A binder to this site on the rhodanese domain-containing protein from Teleostei faces a mixed chemical problem. The surface combines acidic and basic side chains, polar loops and partly hydrophobic helices, and every polar group that the binder covers must be compensated for the water it loses. Variants of a 94-residue helical minibinder were compared against this surface, each candidate being made from and judged against the best design so far, called the reference. All structures and binding effects described here were computed, not measured.

Target sequence: MYQEEDAVYRTVCECHCIPISNFHSTTRMANTVTKEISYEELKALVGKSPKLILIDVRSEEEVAKGHIPGSINIPLSTVEGALKMDPDEFKVRYGVTKPQLDAPELVFHCQIGKRGAMATTKAHELGYVNARNYAGAYSEWSKKEGK

Starting binder sequence: QLLLRTILKMMNLVLMMYEHMPDSKELQRIYQRLSMLYFLAEKGILEKIVKRFVRKLFKRIKKIYYKNPHFFEDVRDAAEDSMKRIKNEIKKLQ

Co-folded model of the target and the binder:
């Protein structure tokens, strides 16, 4: 089953000149160590720093059940496209100014830490040198905030 | 476009499942195939084939989810809501 499907996918990529390497990058990023921010540091910024850009990379369905105040939802599958987007389009779509490459308070998070680390790694590859992962993520945040 | 949105929802569901079941090579492979289908759908290439594989991959995602209930307890409501929305969207892709 997988061998036949793999042959179909490979043939389609070759016939349409689609770069196969784009399909492998996400799995490699899952093992990369990333810069992190603690709960205590993030708590000090939430609702207090106008420079904080907090991106929740969970699914819409997860965010609908609760999220960190002030976070914007950009599901992980769309994060790369969002960070490559024209700044005016980003502002219209997400309601905040697109982060500059050297933004000092750019933070990604997910439910338990792994998706946030993947997003942070992608951001670093795109030049966001100060991007950090909130590794405790929503699981830690909701527990400590009494939710 | 509905097809693109459906593929993205499936990709996000797989990533949510992968976070809780990170040793699954099958989830990695499904994500890679969804990424290719997204590219094809964005270019408008081979839409009938893309729709067929979207349905096949969705069945596979559901099989992995229901065969591994202990991994997904913490995200059960979100995962099942996502699968319900994807199912409804796939019905519209006829």
């Amino acid at each position: 089953m997988y061998q036949e499907e793999d042959a179909v996918y490979r043939t389609v990529c070759e016939c349409h000149c689609i770069p196969i390497s784009n399909f492998h990058s996400t799995t490699r990023m899952a093992n990369t160590v990333t810069k992190e921010i603690s709960y205590e540091e993030l708590k000090a910024l939430v609702g207090k720093s106008p420079k904080l850009i907090l991106i929740d990379v969970r699914s819409e369905e997860e965010v609908a059940k609760g999220h960190i105040p002030g976070s914007i939802n950009i599901p992980l599958s769309t994060v790369e496209g969002a960070l490559k987007m024209d700044p005016d389009e980003f502002k219209v779509r997400y309601g905040v100014t697109k982060p500059q490459l050297d933004a000092p308070e750019l933070v990604f998070h997910c439910q338990i830490g792994k998706r946030g680390a993947m997003a942070t790694t992608k951001a670093h590859e795109l030049g966001y040198v100060n991007a950090r992962n909130y590794a405790g993520a929503y699981s830690e945040w909701s527990k400590k905030e009494g939710k | 476009q509905l097809l693109l949105r459906t593929i993205l929802k499936m990709m996000n569901l797989v990533l949510m499942m992968y976070e809780h079941m990170p040793d699954s090579k099958e989830l990695q492979r499904i994500y890679q195939r969804l990424s290719m289908l997204y590219f094809l759908a964005e270019k408008g290439i081979l839409e009938k084939i893309v729709k067929r594989f979207v349905r096949k991959l969705f069945k596979r995602i559901k099989k992995i989810y229901y065969k591994n209930p202990h991994f997904f307890e913490d995200v059960r409501d979100a995962a099942e809501d996502s699968m319900k929305r994807i199912k409804n969207e796939i019905k519209k892709l006829q």

## Candidate 1: F39L

With F39L, the binder was predicted to be on par with the reference, which was retained. In the binder's second helix, F39 had rested against I18 in a target loop, whereas the smaller leucine only grazed target N22. Since giving up this packing cost little, the aromatic ring appeared to contribute only marginally.

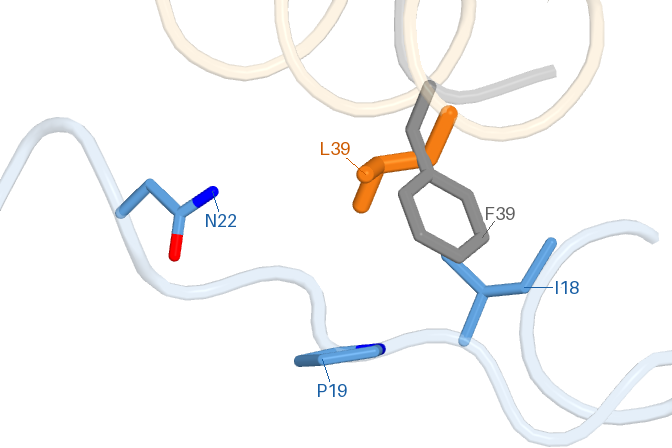
F39L beside target I18, P19 and N22, with the old side chain in gray, the new one in orange and target residues in blue. The close-ups each come from a single predicted structure, whose polar contacts are dashed; only those that persist from model to model count as bonds in the text.

## Candidate 2: P22Q

Here P22Q sharply lowered predicted binding and was set aside. The proline, in the loop after the binder's first helix, had packed against target K114. The glutamine variant could not be placed on the target with confidence, so no new contacts explained the loss, although a long, flexible side chain may have fitted this turn poorly.

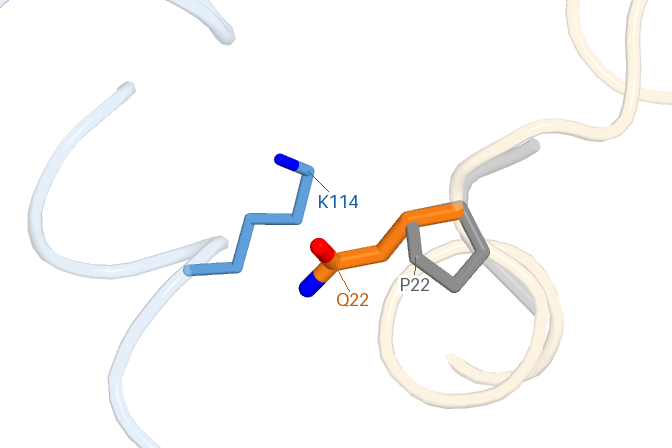
P22Q superimposed on the reference pose, next to target K114.

## Candidate 3: P22S

P22S registered as a predicted gain in affinity, and this candidate became the reference. Serine preserved the loop's packing against target K114 and added a hydrogen bond to it, which the proline side chain cannot make. As glutamine is also polar, the benefit probably depended on presenting a polar group from a short side chain, close to the backbone.

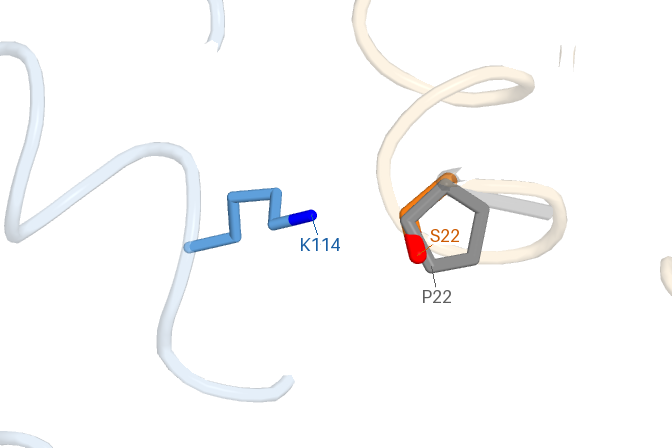
P22S and the neighbouring target residue K114.

## Candidate 4: L15R

Upon L15R, the complex was predicted to form far less readily, and leucine was kept. From the first helix, binder L15 had lain against target loop residues L76 and S77. No reliable bound arrangement emerged with arginine, plausibly because a long, charged side chain is costly to bury where a compact hydrocarbon had sat, especially near the positive charge of target R115.

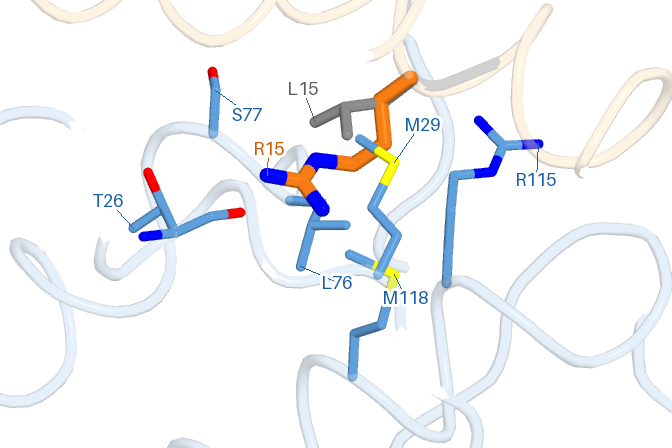
L15R overlaid on the reference pose, among target residues including L76, S77, R115 and M118.

## Candidate 5: E19L

The E19L variant was expected to bind the target far worse and was not carried forward. E19, in the binder's first helix, had accepted hydrogen bonds from the backbone of target G113, K114 and R115, formed a salt bridge with R115, and packed along I112, K114 and R115. A loop that directs successive backbone NH groups toward one point is a natural site for an anion. Leucine offers neither charge nor an acceptor, which probably explained why its binding mode was left unresolved.

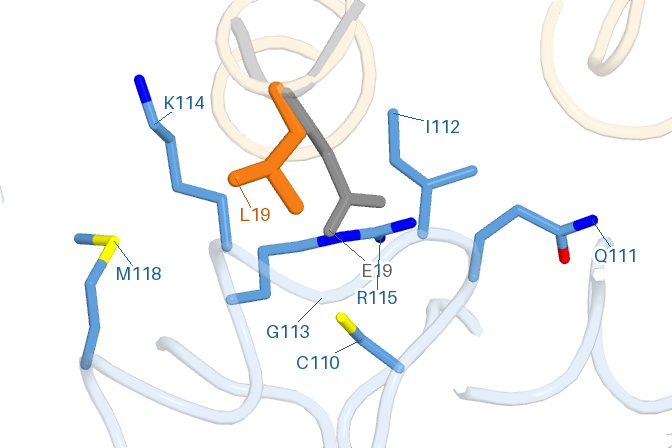
E19L placed on the reference pose, with target C110 through R115 and M118.

## Candidate 6: F53L

The binder carrying F53L was modelled as about as tight as the reference, so the substitution was not adopted. In the third helix, F53 had contacted target V8 and Y9, while leucine contacted E5 and Y9. Elsewhere, binder M36 gained packing against target V12, and binder F39 against target C17. This helical face seemed able to accept a modest rearrangement of hydrophobic contacts without net benefit or penalty.

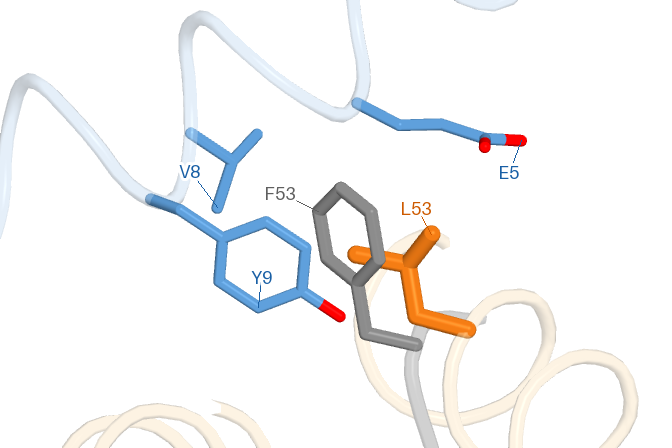
F53L opposite target E5, V8 and Y9.

## Candidate 7: F53N

F53N kept predicted binding roughly steady, and the reference again stood. Asparagine gave up the packing on target V8 and Y9 and merely brushed E5, while binder Q32 and M36 picked up contacts with target I20 and I18, respectively. Together with the leucine variant, this suggested that position 53 required neither an aromatic ring nor a hydrophobic side chain.

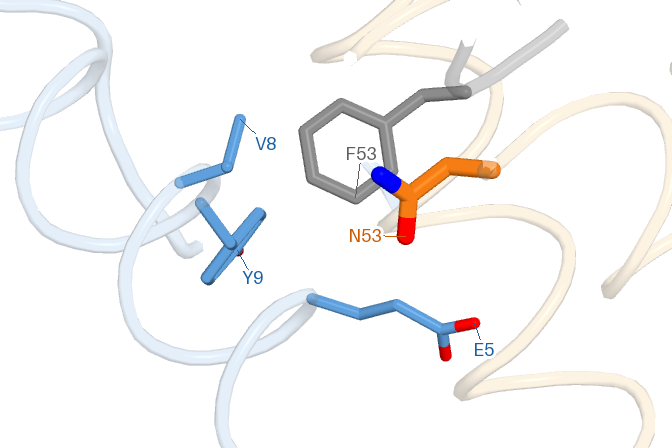
F53N with target E5, V8 and Y9.

## Candidate 8: E19Y

For E19Y, the computation indicated a large loss of affinity, and glutamate stayed in place. The carboxylate's hydrogen bonds to the target G113–R115 backbone and its salt bridge with R115 gave way to a complex of uncertain geometry. Tyrosine can form hydrogen bonds, but a neutral hydroxyl on a bulky ring was presumably a poor match for a loop suited to a compact anion.

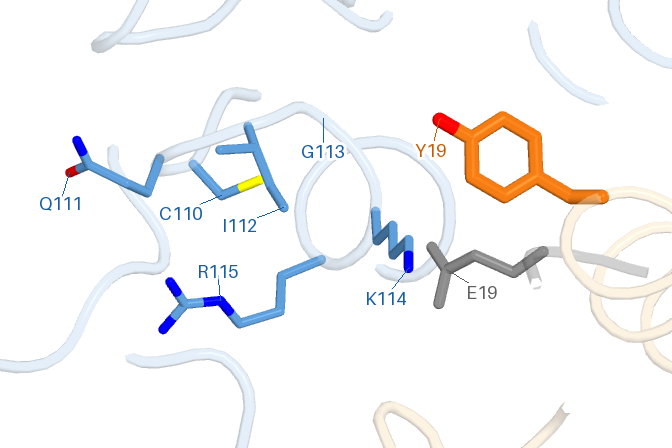
E19Y at the target segment from C110 to R115.

## Candidate 9: L15Y

With L15Y, the modelled complex formed much less readily, leaving the reference unchanged. Leucine had fitted against target L76 and S77, but the tyrosine variant found no dependable placement. Arginine and tyrosine differ in charge, yet both are larger and more polar than leucine, so limited space or the burial of a polar group could account for both results.

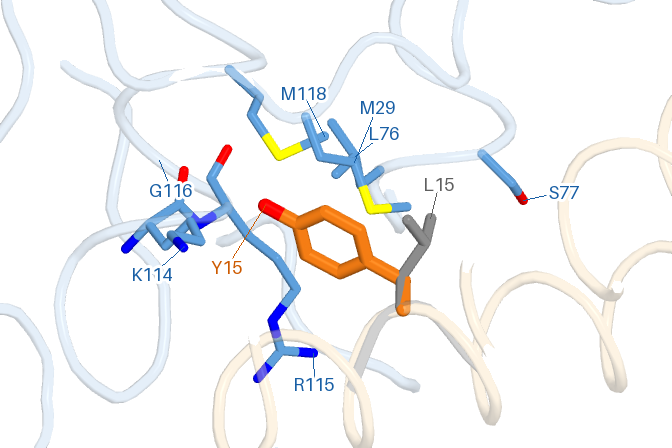
L15Y superimposed on the reference pose, with target residues including M29, L76, S77 and M118.

## Candidate 10: H20Y

The H20Y variant was predicted to bind far more weakly and was discarded. H20, near the end of the binder's first helix, had packed against target I112, part of the loop that received binder E19. The variant's position on the target was uncertain, but the longer tyrosine side chain may have hindered the close approach of helix and loop.

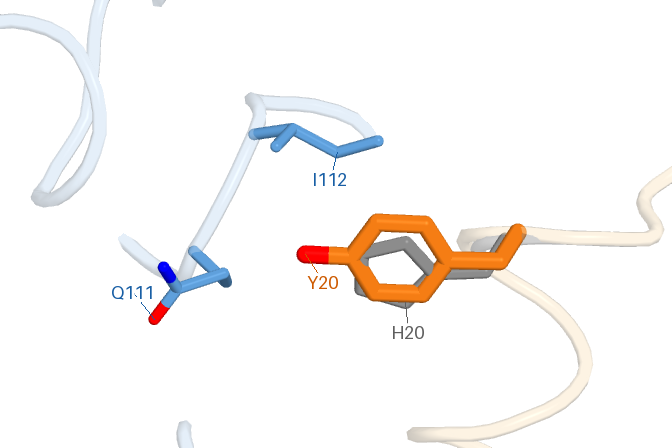
H20Y overlaid on the reference pose, beside target Q111 and I112.

## Candidate 11: L57T

L57T gave a binder predicted to be much looser than the reference, and it was not kept. L57, in the third helix, had made only glancing contact with target Y9, and threonine made no persistent contact with the target. The binder nevertheless shifted, losing the packing of its M11 on target S77, that of its L37 on target Y9, and the salt bridge between its R33 and target D6. Leucine may therefore have supported the arrangement of the binder's helices, a role poorly served by a smaller, β-branched residue of lower helical propensity.

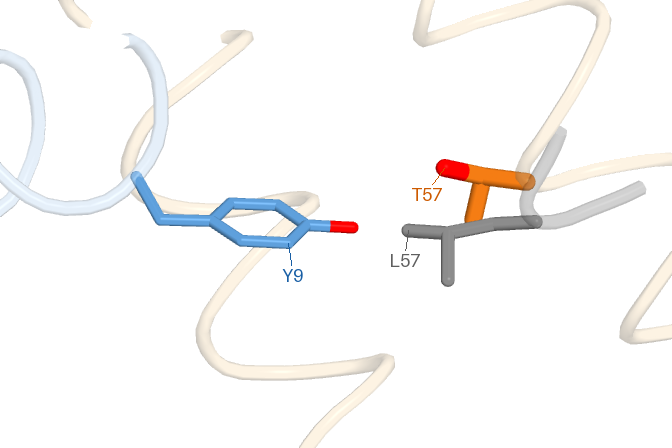
L57T near target Y9.

## Candidate 12: M16D

Here M16D greatly reduced computed binding, so methionine was retained. From the first helix, M16 had packed against target E62 and R115, a neutral, flexible chain meeting oppositely charged residues. The aspartate variant yielded no well-defined complex. Its side chain was probably too short to reproduce this packing and may also have been repelled by E62.

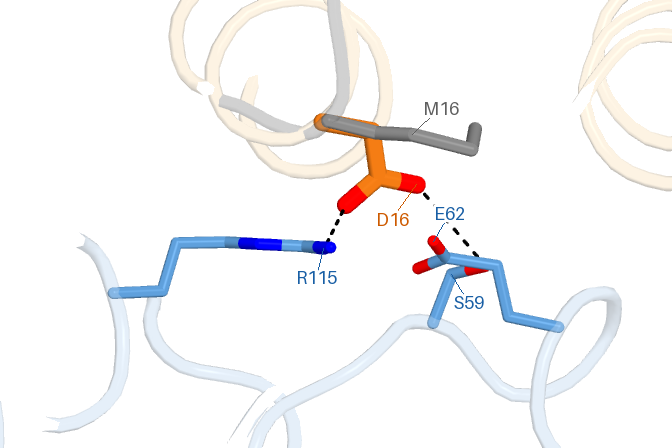
M16D among target S59, E62 and R115.

## Candidate 13: K9R

K9R pointed to a gain in predicted affinity and joined P22S in the reference. Lysine in the first helix had formed a salt bridge with target E60, whereas arginine engaged both E60 and E61. Its broad guanidinium group can donate hydrogen bonds in several directions, which likely suited the adjacent carboxylates. Binder Q32 also regained a contact with target F23 that had been present in the starting design.

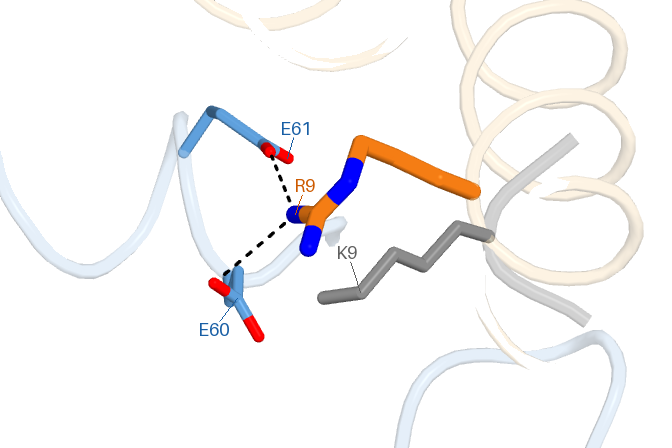
K9R facing target E60 and E61.

## Candidate 14: H20P

Upon H20P, the complex was expected to form far less readily, and histidine remained. The contact with target I112 had no identifiable replacement, because the variant could not be positioned reliably. Proline lacks a backbone NH and restricts the main chain, so besides removing the imidazole it may have distorted the helix next to binder E19.

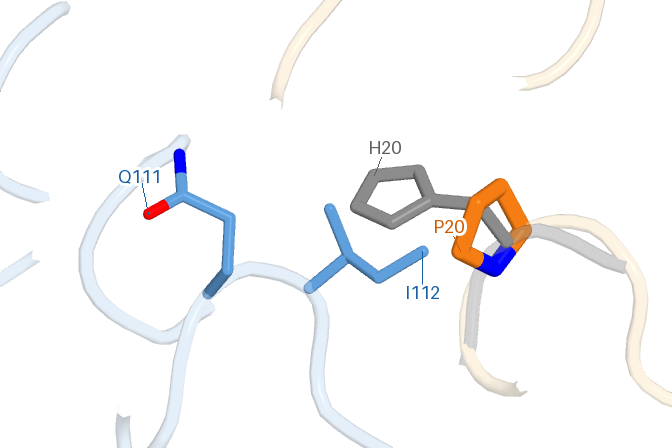
H20P placed on the reference pose, with target Q111 and I112.

## Candidate 15: N12D

The N12D variant was predicted to bind the target better and became the reference, retaining K9R and P22S. In the first helix, asparagine had hydrogen-bonded to both the side chain and the backbone of target S77, and aspartate kept only the side-chain bond. The contacts thus did not explain the improvement, although a charged acceptor might form a stronger bond with the serine hydroxyl.

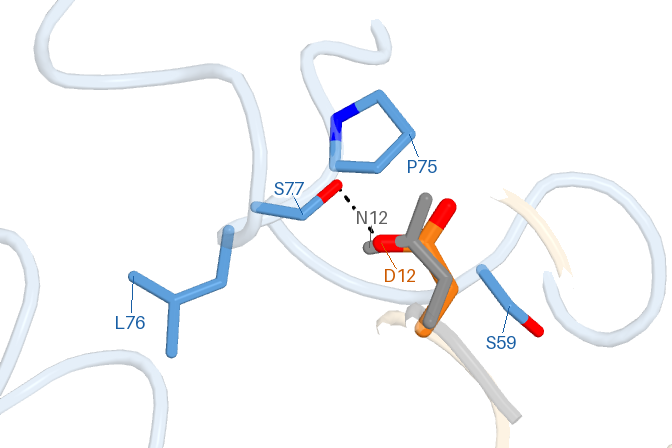
N12D alongside target S59, P75, L76 and S77.

## Candidate 16: H20F

With H20F, the binder was computed to be far looser than the reference, which was retained. Histidine had rested on target I112, but phenylalanine, normally a good partner for isoleucine, gave no trustworthy bound structure. Taken with tyrosine and proline, this suggested that the size or polarity of the imidazole mattered in a way that the packing contact alone did not reveal.

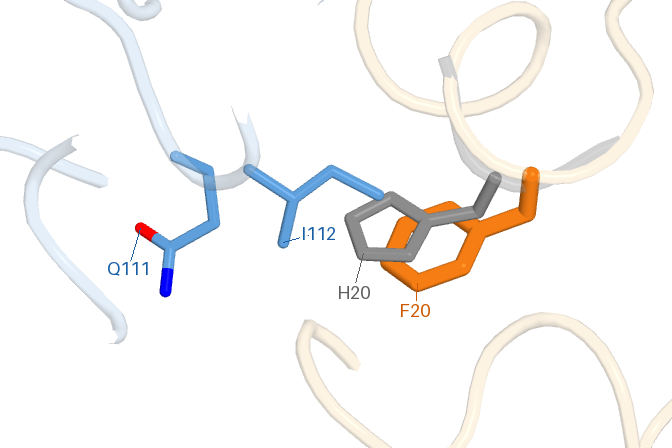
H20F superimposed on the reference pose, near target Q111 and I112.

## Candidate 17: E19Q

E19Q steeply lowered predicted binding and was not adopted. In the reference, binder E19 maintained its backbone hydrogen bonds and salt bridge at target G113–R115 and also packed against C110, whereas the glutamine variant had no convincing placement. Because glutamine nearly matches glutamate in size and shape, this was the clearest indication that the loop required the charged carboxylate itself.

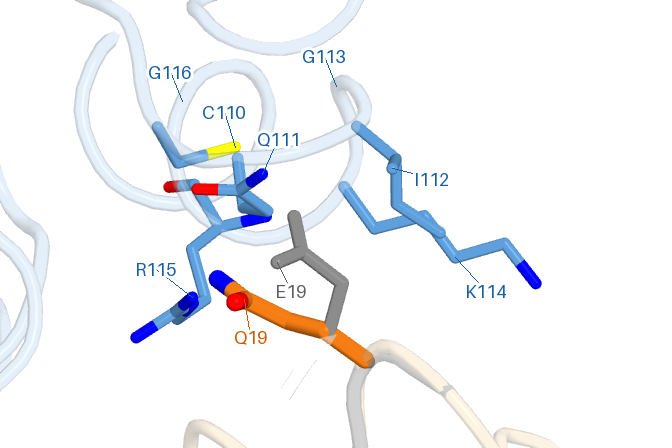
E19Q at the target segment from C110 to G116.

## The preferred design and its interface

The best design overall was K9R/N12D/P22S, which had a confidently modelled interface and was predicted to bind far better than the starting design.

Final binder sequence: QLLLRTILRMMDLVLMMYEHMSDSKELQRIYQRLSMLYFLAEKGILEKIVKRFVRKLFKRIKKIYYKNPHFFEDVRDAAEDSMKRIKNEIKKLQ

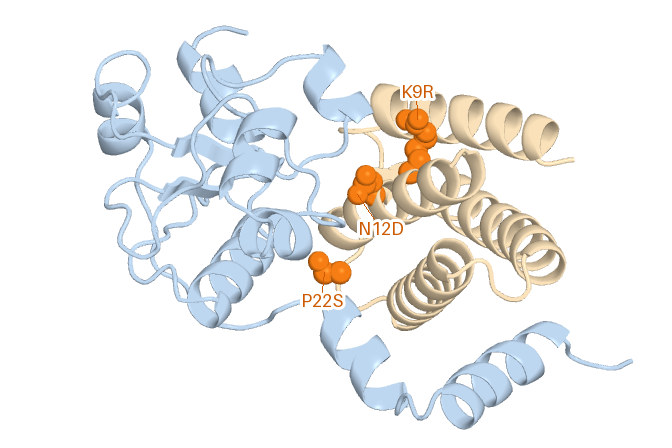
The whole final complex, with the target in pale blue, the binder in pale orange and the side chains changed by K9R/N12D/P22S as orange spheres.

The predictions favored an interface carried by the binder's first helix and the loop after it. At its centre was a glutamate at position 19, directed at the target G113–R115 backbone and paired with R115. Around it, the preferred side chains were a compact hydrophobic leucine at 15 against target L76 and S77, a neutral, flexible methionine at 16 against target E62 and R115, and histidine at 20 against target I112. The flanking polar contacts were best made by arginine at 9 for target E60 and E61, aspartate at 12 for target S77, and a small hydrogen-bonding serine at 22 for target K114.

Binder positions 39 and 53 tolerated the substitutions tried, whereas leucine was favored at 57 despite scarcely reaching the target. The predictions argued against neutral side chains at 19, larger polar ones at 15, aspartate at 16, tyrosine, phenylalanine or proline at 20, glutamine at 22 and threonine at 57.